The target is 2-C-methyl-D-erythritol 2,4-cyclodiphosphate synthase from Thermotogaceae.

Target sequence: MNLRVGIGTDRHALKKPGKMVLGGVVVSEEVGLKGHSDADVVCHALIDALLGAAALGDIGEYFDQSERWRNASSLVMLKRMRDLLVEKGWTIVNVDVTVTCGAVKLSPFRERMVETLANSLGIDKDSVNVKFKTANNLGFEASEGASAIAVCLISRSSSG

Starting minibinder: MKILSVDENGNYTVEWDGHKYVQPSEKVPGMILQVYEYYGKDKEEFYKDAIDTYKNLIEIAEKNGRKKDVERAKKSLEETKKEYEEYKKKKAQ

Modelled complex:
Amino acid sequence: MNLRVGIGTDRHALKKPGKMVLGGVVVSEEVGLKGHSDADVVCHALIDALLGAAALGDIGEYFDQSERWRNASSLVMLKRMRDLLVEKGWTIVNVDVTVTCGAVKLSPFRERMVETLANSLGIDKDSVNVKFKTANNLGFEASEGASAIAVCLISRSSSG
Amino acid sequence: MKILSVDENGNYTVEWDGHKYVQPSEKVPGMILQVYEYYGKDKEEFYKDAIDTYKNLIEIAEKNGRKKDVERAKKSLEETKKEYEEYKKKKAQ
């Protein structure tokens, strides 16, 4: 078997006042997300998707919550995870992310998020997609937080 | 890693791995540590590069009047210098 699929999810509550970072991009100067790291639900969901595809567990097994790493950058974590997959012989084929957030209009940031994620993953931007939902005034994502669902496809390279 | 500039909202433009990223001020010191911890060649290079990058951050923050950013970066710098001195003592033993 040379293809595997992974899925990951994450969600965080809103923090007011604060700054919001999604997909490695500052998308709001007025409202952010609560968390020990930068609370980037896009990067966290992608990390879990990659771990899932490679059957390597979940994000909690690789990134501790110690004070040394408080306010850590999720983009660096994402690139670290990509490097782990490459070391184990995996190639990332493509990723697809859906972000749901009612508090911030995210569509203006899509292209920058795609480019930033592609750079961290070491893949072509044509292999990265990010989609946005407004929650339609329903549930947690309408007013209390943001969530992301990520899917990835990976393939195993022959051992050299 | 290079700290290139800071905007009026306190977001720093950081150049790393051939790309530019815009990061909130409070996340930059942690990013510096992460990058060199994960991608430094050895512990000697980690300490030297982190210290140099914190000095770069302090210079940019000072030039732009960002006193809280300066205080935060100086704390990170001093902690890293202390760790480096301890590392050098152990290596000498």

All structures and binding outcomes here are computational predictions, and none comes from an experiment.

## Variant 1: positions 27 and 39

The binder's K to Q at position 27 came with Y to W at position 39. K27 had touched the target's D38 and hydrogen-bonded to N71, while Y39 had rested against K79 and hydrogen-bonded to D83 and the R80 backbone.

The pair was predicted to be advantageous and became the running best. Q27 moved its hydrogen bond to D38. W39 kept the bond to D83 and spread over V76, K79 and R80, perhaps burying more nonpolar surface. The binder's Q23 and Y38 also gained hydrogen bonds to the target's S73 and R80, respectively.

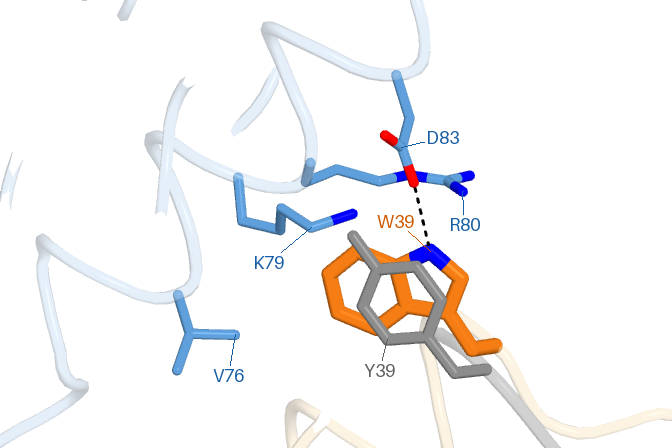
Y to W at position 39 beside V76, K79, R80 and D83, with the old side chain gray, the new one orange and target residues blue. Each close-up shows one of several predicted models, with close polar atoms joined by dashes; only those that persist from model to model count as bonds in the text.

## Variant 2: positions 11 and 37

This variant combined N to D at position 11 with E to M at position 37. N11 had hydrogen-bonded to the target's K19 and E29, and E37 had leaned on its W69.

Both were predicted to be tolerated together, without displacing the running best. D11 formed a salt bridge with K19 but sat near the negative E29, so attraction and repulsion may have canceled. M37 stayed on W69.

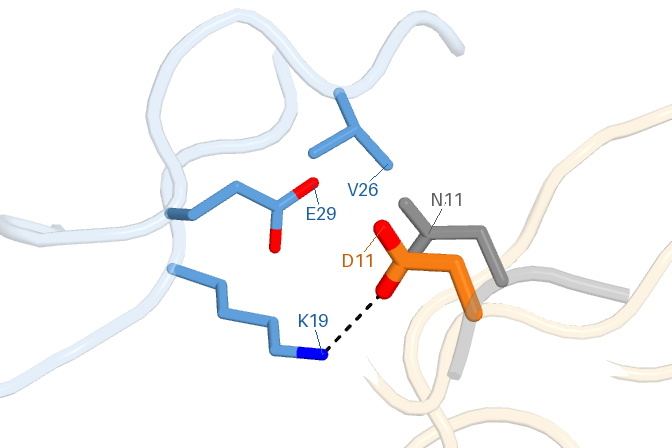
N to D at position 11, near the target's K19, V26 and E29.

## Variant 3: positions 11 and 83

N to R at position 11 replaced the asparagine bridging the target's K19 and E29. Alongside it, E to Q at position 83 replaced the salt-bridge partner of the target's R68.

Computed binding went down sharply. R11 paired with E29 and touched V26, but no longer held K19, and the neighboring binder residue N9 lost its hold on both K19 and E29. Q83 made no lasting contact. New salt bridges elsewhere apparently could not compensate.

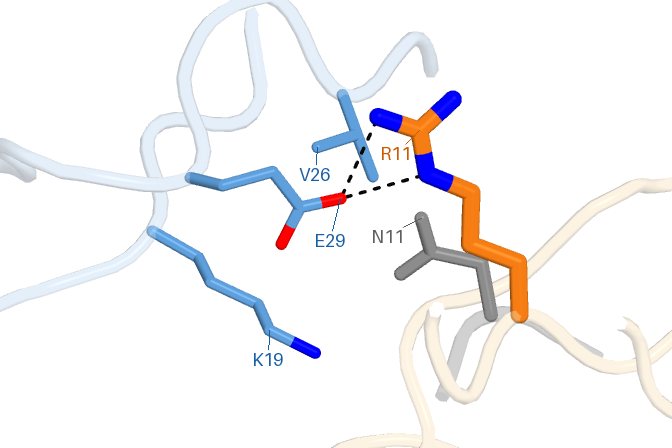
N to R at position 11, with the target's K19, V26 and E29.

## Variant 4: positions 11 and 38

Here the mutations were N to E at position 11 and Y to D at position 38. N11 had bonded to the target's K19 and E29. Y38 had covered F63, V76 and R80, with a hydrogen bond from its backbone to R80.

The combination was predicted to be severely damaging. No reliable binding arrangement emerged, so the new contacts were unknown. Putting a small charged group on a largely nonpolar patch was a plausible cause, though E11 may also have contributed.

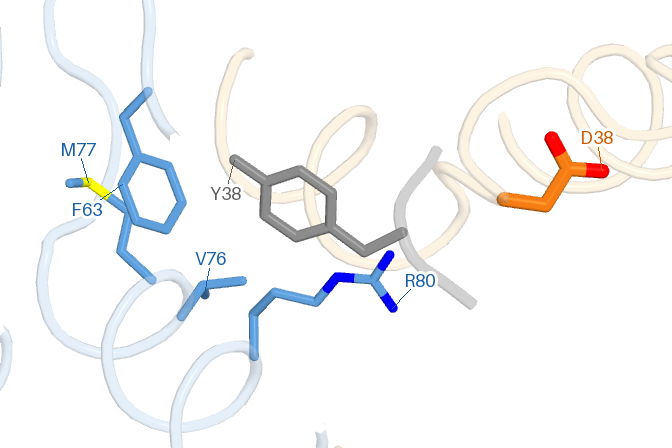
Y to D at position 38, overlaid on the earlier design's pose beside the target's F63, V76, M77 and R80.

## Variant 5: positions 34 and 38

Q to Y at position 34 was paired with Y to L at position 38. Q34 had nestled among the target's W69, A72, S73 and V76, hydrogen-bonding to the S73 backbone. Y38 had lain over F63, V76 and R80.

The modelled interaction got weaker. Y34 touched only W69 and A72, and L38 reached only R80. Both had let go of V76, and the S73 bond was gone, suggesting that hydrophobic character could not substitute for fit.

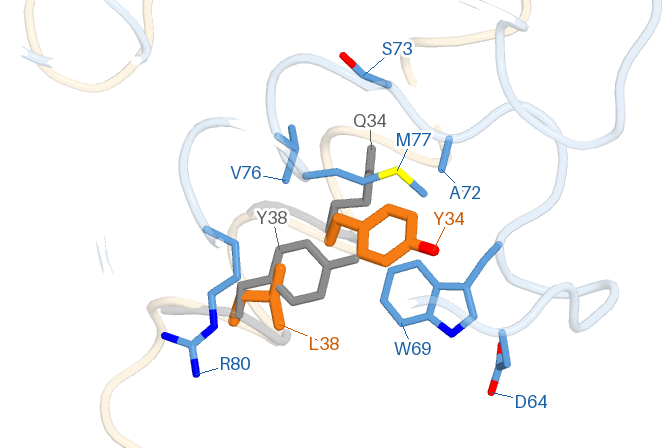
Q to Y at position 34 and Y to L at position 38, near target residues including W69, S73, V76 and R80.

## Variant 6: positions 27 and 39

The binder received Q to N at position 27 and W to Y at position 39. Q27 had bonded to the target's D38 and touched N71, while W39 had covered V76, K79 and R80 and bonded to D83.

Computed binding was essentially unchanged, and the running best stayed. The shorter N27 only grazed the target, while Y39 bonded to D83 and the R80 backbone. Either aromatic seemed workable at 39, which cautioned against crediting tryptophan alone for the earlier gain.

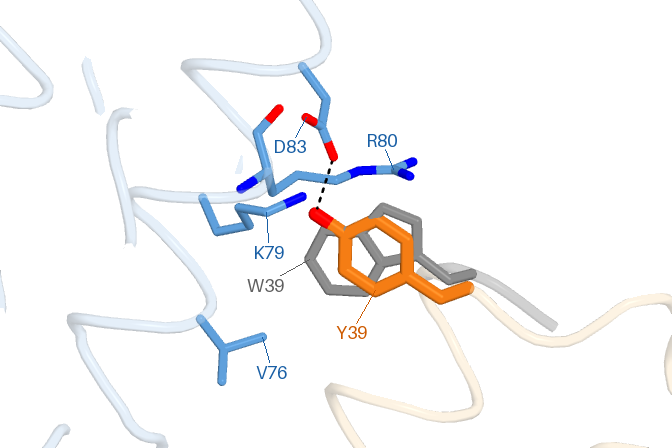
W to Y at position 39, beside the target's V76, K79, R80 and D83.

## Variant 7: positions 21 and 37

Y to F at position 21 accompanied E to D at position 37. Y21 had rested on the target's L75 and T116, and E37 on its W69.

This pair was predicted to be damaging. F21 kept L75 but lost T116, and D37 still touched W69. Aspartate offers less nonpolar chain to lay against a tryptophan ring, which may have mattered, but the contacts did not single out a cause.

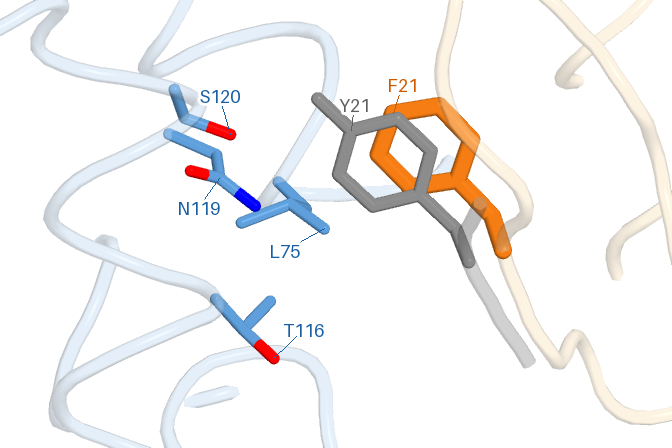
Y to F at position 21, with the target's L75, T116, N119 and S120.

## Variant 8: positions 21 and 27

The mutations were Y to E at position 21, which had contacted the target's L75 and T116, and Q to Y at position 27, which had contacted D38 and N71.

Computed binding went down. E21 gained a salt bridge to K79, but placed a charge beside the nonpolar L75, probably at some cost. Y27 kept its neighbors without the hydrogen bond to D38, and the binder's H19 lost its bond to the target's N119.

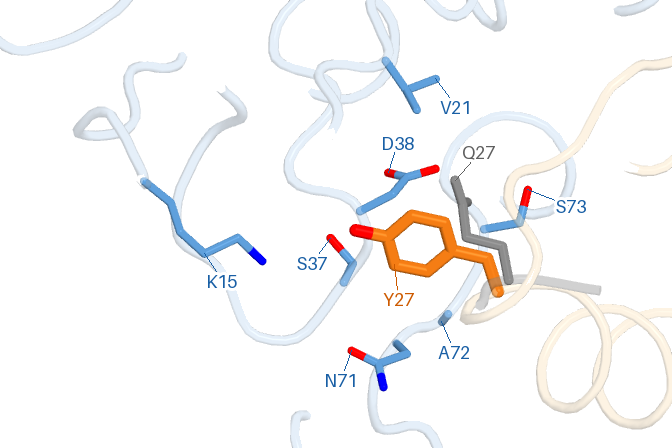
Q to Y at position 27, among target residues including D38, N71 and S73.

## Variant 9: positions 26 and 34

E to W at position 26 changed a residue that had only brushed the target's N71. Q to D at position 34 changed the one seated among W69, A72, S73 and V76.

The modelled interaction got much weaker. W26 reached the target's K19, but D34 hardly met its surroundings and made no bond to S73. Aspartate was probably too short, and costly to strip of water there.

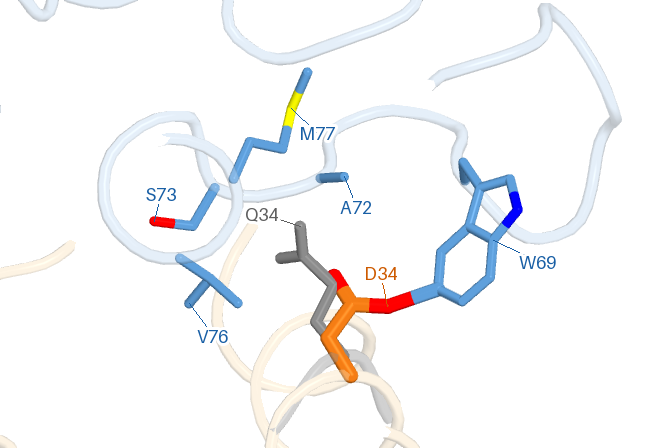
Q to D at position 34, facing the target's W69, A72, S73, V76 and M77.

## Variant 10: positions 34 and 46

Q to Y at position 34 returned, now with F to R at position 46. Q34 had bonded to the target's S73 backbone, whereas F46 had just skimmed R68.

Together they were predicted to be damaging. Y34 spread across F63, W69, A72, V76 and M77 but lacked the S73 bond, and the binder's Y38 lost F63, V76 and its bond to R80. The two tyrosines may have competed for one patch. R46 found no stable partner.

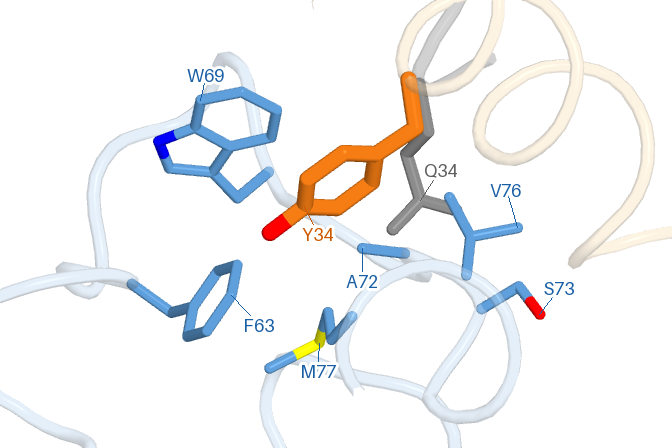
Q to Y at position 34, with the target's F63, W69, A72, S73, V76 and M77.

## Variant 11: positions 17 and 24

This variant carried D to N at position 17 and P to L at position 24. D17 had formed a salt bridge with the target's K79, and P24 had sat against its K19, V21 and V26.

Computed binding fell. The neutral N17 no longer held K79, while L24 kept proline's neighbors. The lost charge pair was a likely factor, although giving up proline's rigidity could also have mattered.

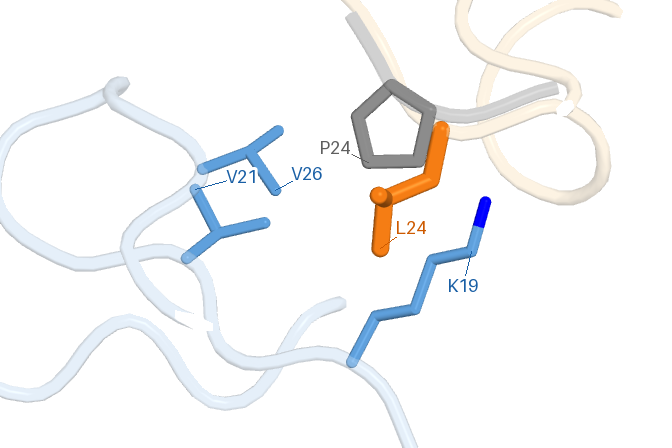
P to L at position 24, against the target's K19, V21 and V26.

## Variant 12: positions 33 and 37

L to V at position 33 and E to R at position 37 altered binder residues that had both leaned on the target's W69.

The modelled interaction weakened. Both replacements still touched W69, but R37 brought a positive charge close to the target's R68, making repulsion a reasonable explanation. The binder's Y38 also lost its bond to R80.

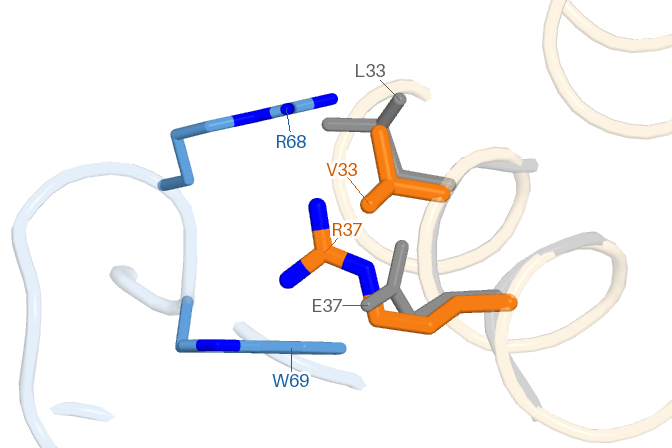
E to R at position 37 and L to V at position 33, beside the target's R68 and W69.

## Variant 13: positions 11 and 26

N to V at position 11 was tested with E to Y at position 26. N11 had bonded to the target's K19 and E29, and E26 had grazed N71.

The pair was predicted to be highly damaging. Y26 settled against K19 and N71, but V11 made no persistent contact. Valine's side chain cannot hydrogen-bond, so this edge of the interface probably lost an anchor.

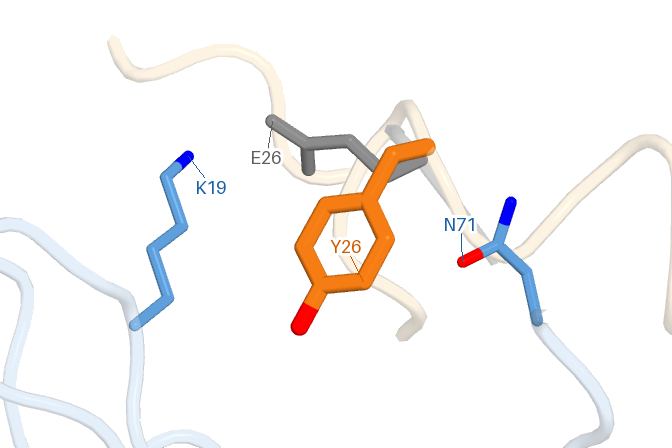
E to Y at position 26, near the target's K19 and N71.

## Variant 14: positions 11 and 34

N to V at position 11 was next combined with Q to K at position 34. The original amides had bonded to the target's K19 and E29, and to its S73 backbone, respectively.

Computed binding dropped steeply. The complex could not be modelled with confidence, so no new contacts could be assigned. Removing both polar anchors at once may have been too much.

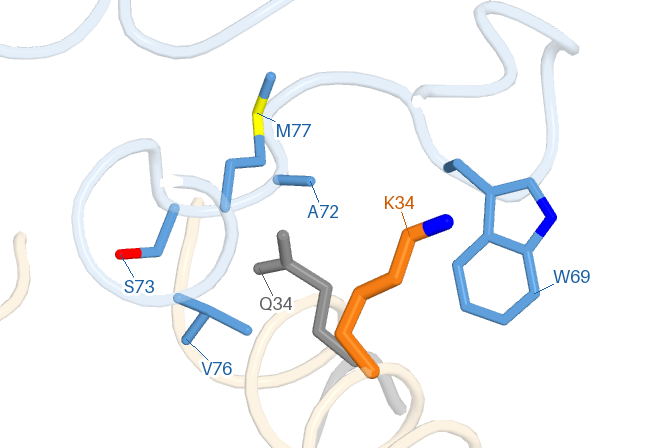
Q to K at position 34, with the target's W69, A72, S73, V76 and M77.

## Variant 15: positions 21 and 37

Y to L at position 21 came with E to F at position 37. Y21 had touched the target's L75 and T116, and E37 its W69.

The modelled interaction got stronger, and both mutations entered the running best. L21 kept only L75, so the T116 contact appeared dispensable. F37 stayed on W69. Leucine against leucine and ring against ring were plausible improvements, though their shares could not be separated.

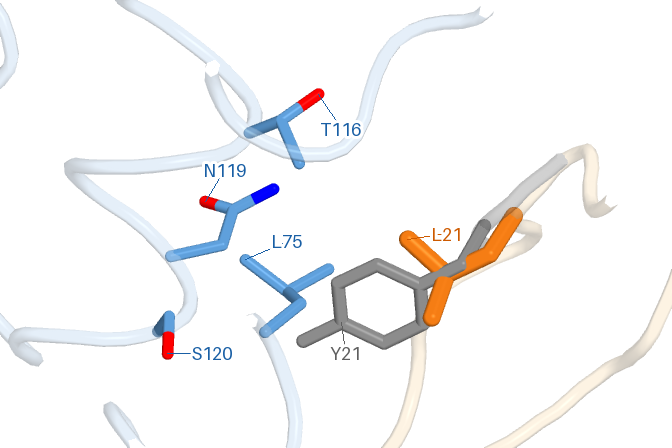
Y to L at position 21, beside the target's L75, T116, N119 and S120.

## Variant 16: positions 22 and 34

The mutations were V to E at position 22, which had lightly touched the target's G24 and V26, and Q to N at position 34, which had fitted among W69, A72, S73 and V76.

Computed binding went far down. E22 gained a salt bridge with the target's R112, but N34 kept only W69 and V76, and the binder's Y38 lost V76 and its bond to R80. Being one carbon shorter, asparagine probably could not reach the S73 backbone.

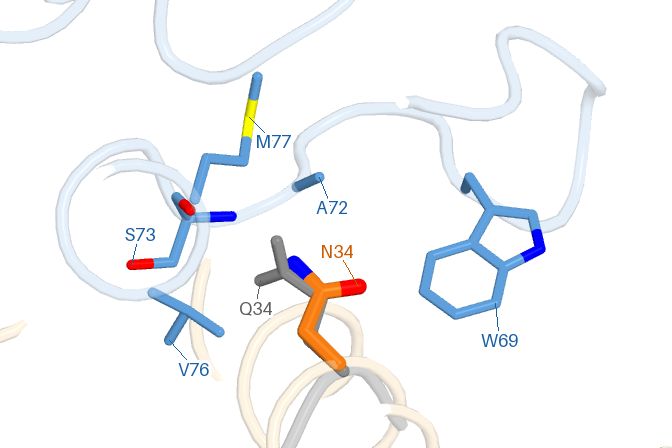
Q to N at position 34, facing the target's W69, A72, S73, V76 and M77.

## Variant 17: positions 21 and 30

L to V at position 21 was joined by G to A at position 30. L21 had rested on the target's L75, and G30 had made no regular contact.

The pair was predicted to be advantageous and was carried forward. V21 kept L75, and A30 brushed R70, N71 and A72. The binder's Q23 and Q27 regained hydrogen bonds to S73 and D38, while its M31 lost touch with S73. Valine favors strands and alanine favors helices, matching their locations, so a steadier binder fold may have helped.

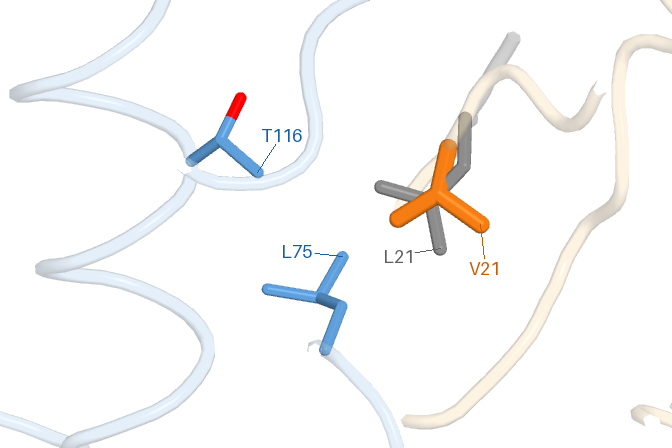
L to V at position 21, near the target's L75 and T116.

## The overall best design

Variant 17 was the best overall, with much stronger predicted binding than the start and a confidently modelled interface. It differed from the start by Y to V at position 21, K to Q at 27, G to A at 30, E to F at 37 and Y to W at 39.

Final sequence: MKILSVDENGNYTVEWDGHKVVQPSEQVPAMILQVYFYWGKDKEEFYKDAIDTYKNLIEIAEKNGRKKDVERAKKSLEETKKEYEEYKKKKAQ

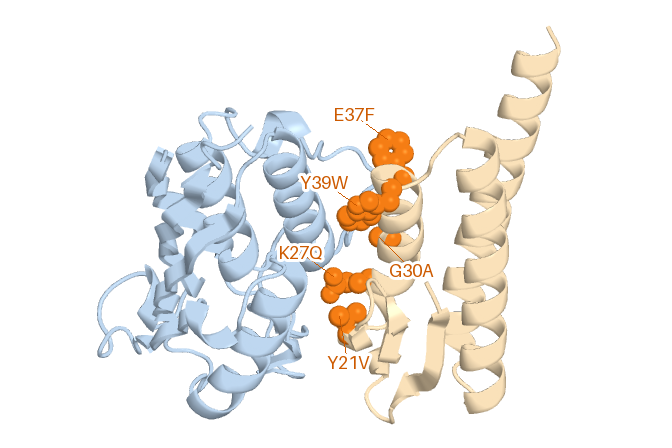
The final complex, with the target pale blue, the binder pale orange and side chains that differ from the start as orange spheres.

## What this target wants

Mutations always came in pairs, so single-position preferences remain inferences. The predictions favored glutamine at binder position 34, reaching the target's S73 backbone, and tyrosine at 38, covering F63, V76 and R80. Every variant that replaced either did worse. Position 11 suited a short polar residue between K19 and E29, with asparagine retained and aspartate tolerated.

Around these, the predictions favored tryptophan or tyrosine at 39 to bond with D83, phenylalanine at 37 against W69, a compact aliphatic residue at 21 against L75, glutamine at 27 near D38, and alanine at 30. They also supported keeping the binder's P24, and its acidic D17 and E83 opposite the target's K79 and R68.

They disfavored shortening or enlarging position 34, long charged or nonpolar residues at 11, positive charge near R68, and new salt bridges gained at the expense of well-fitted contacts.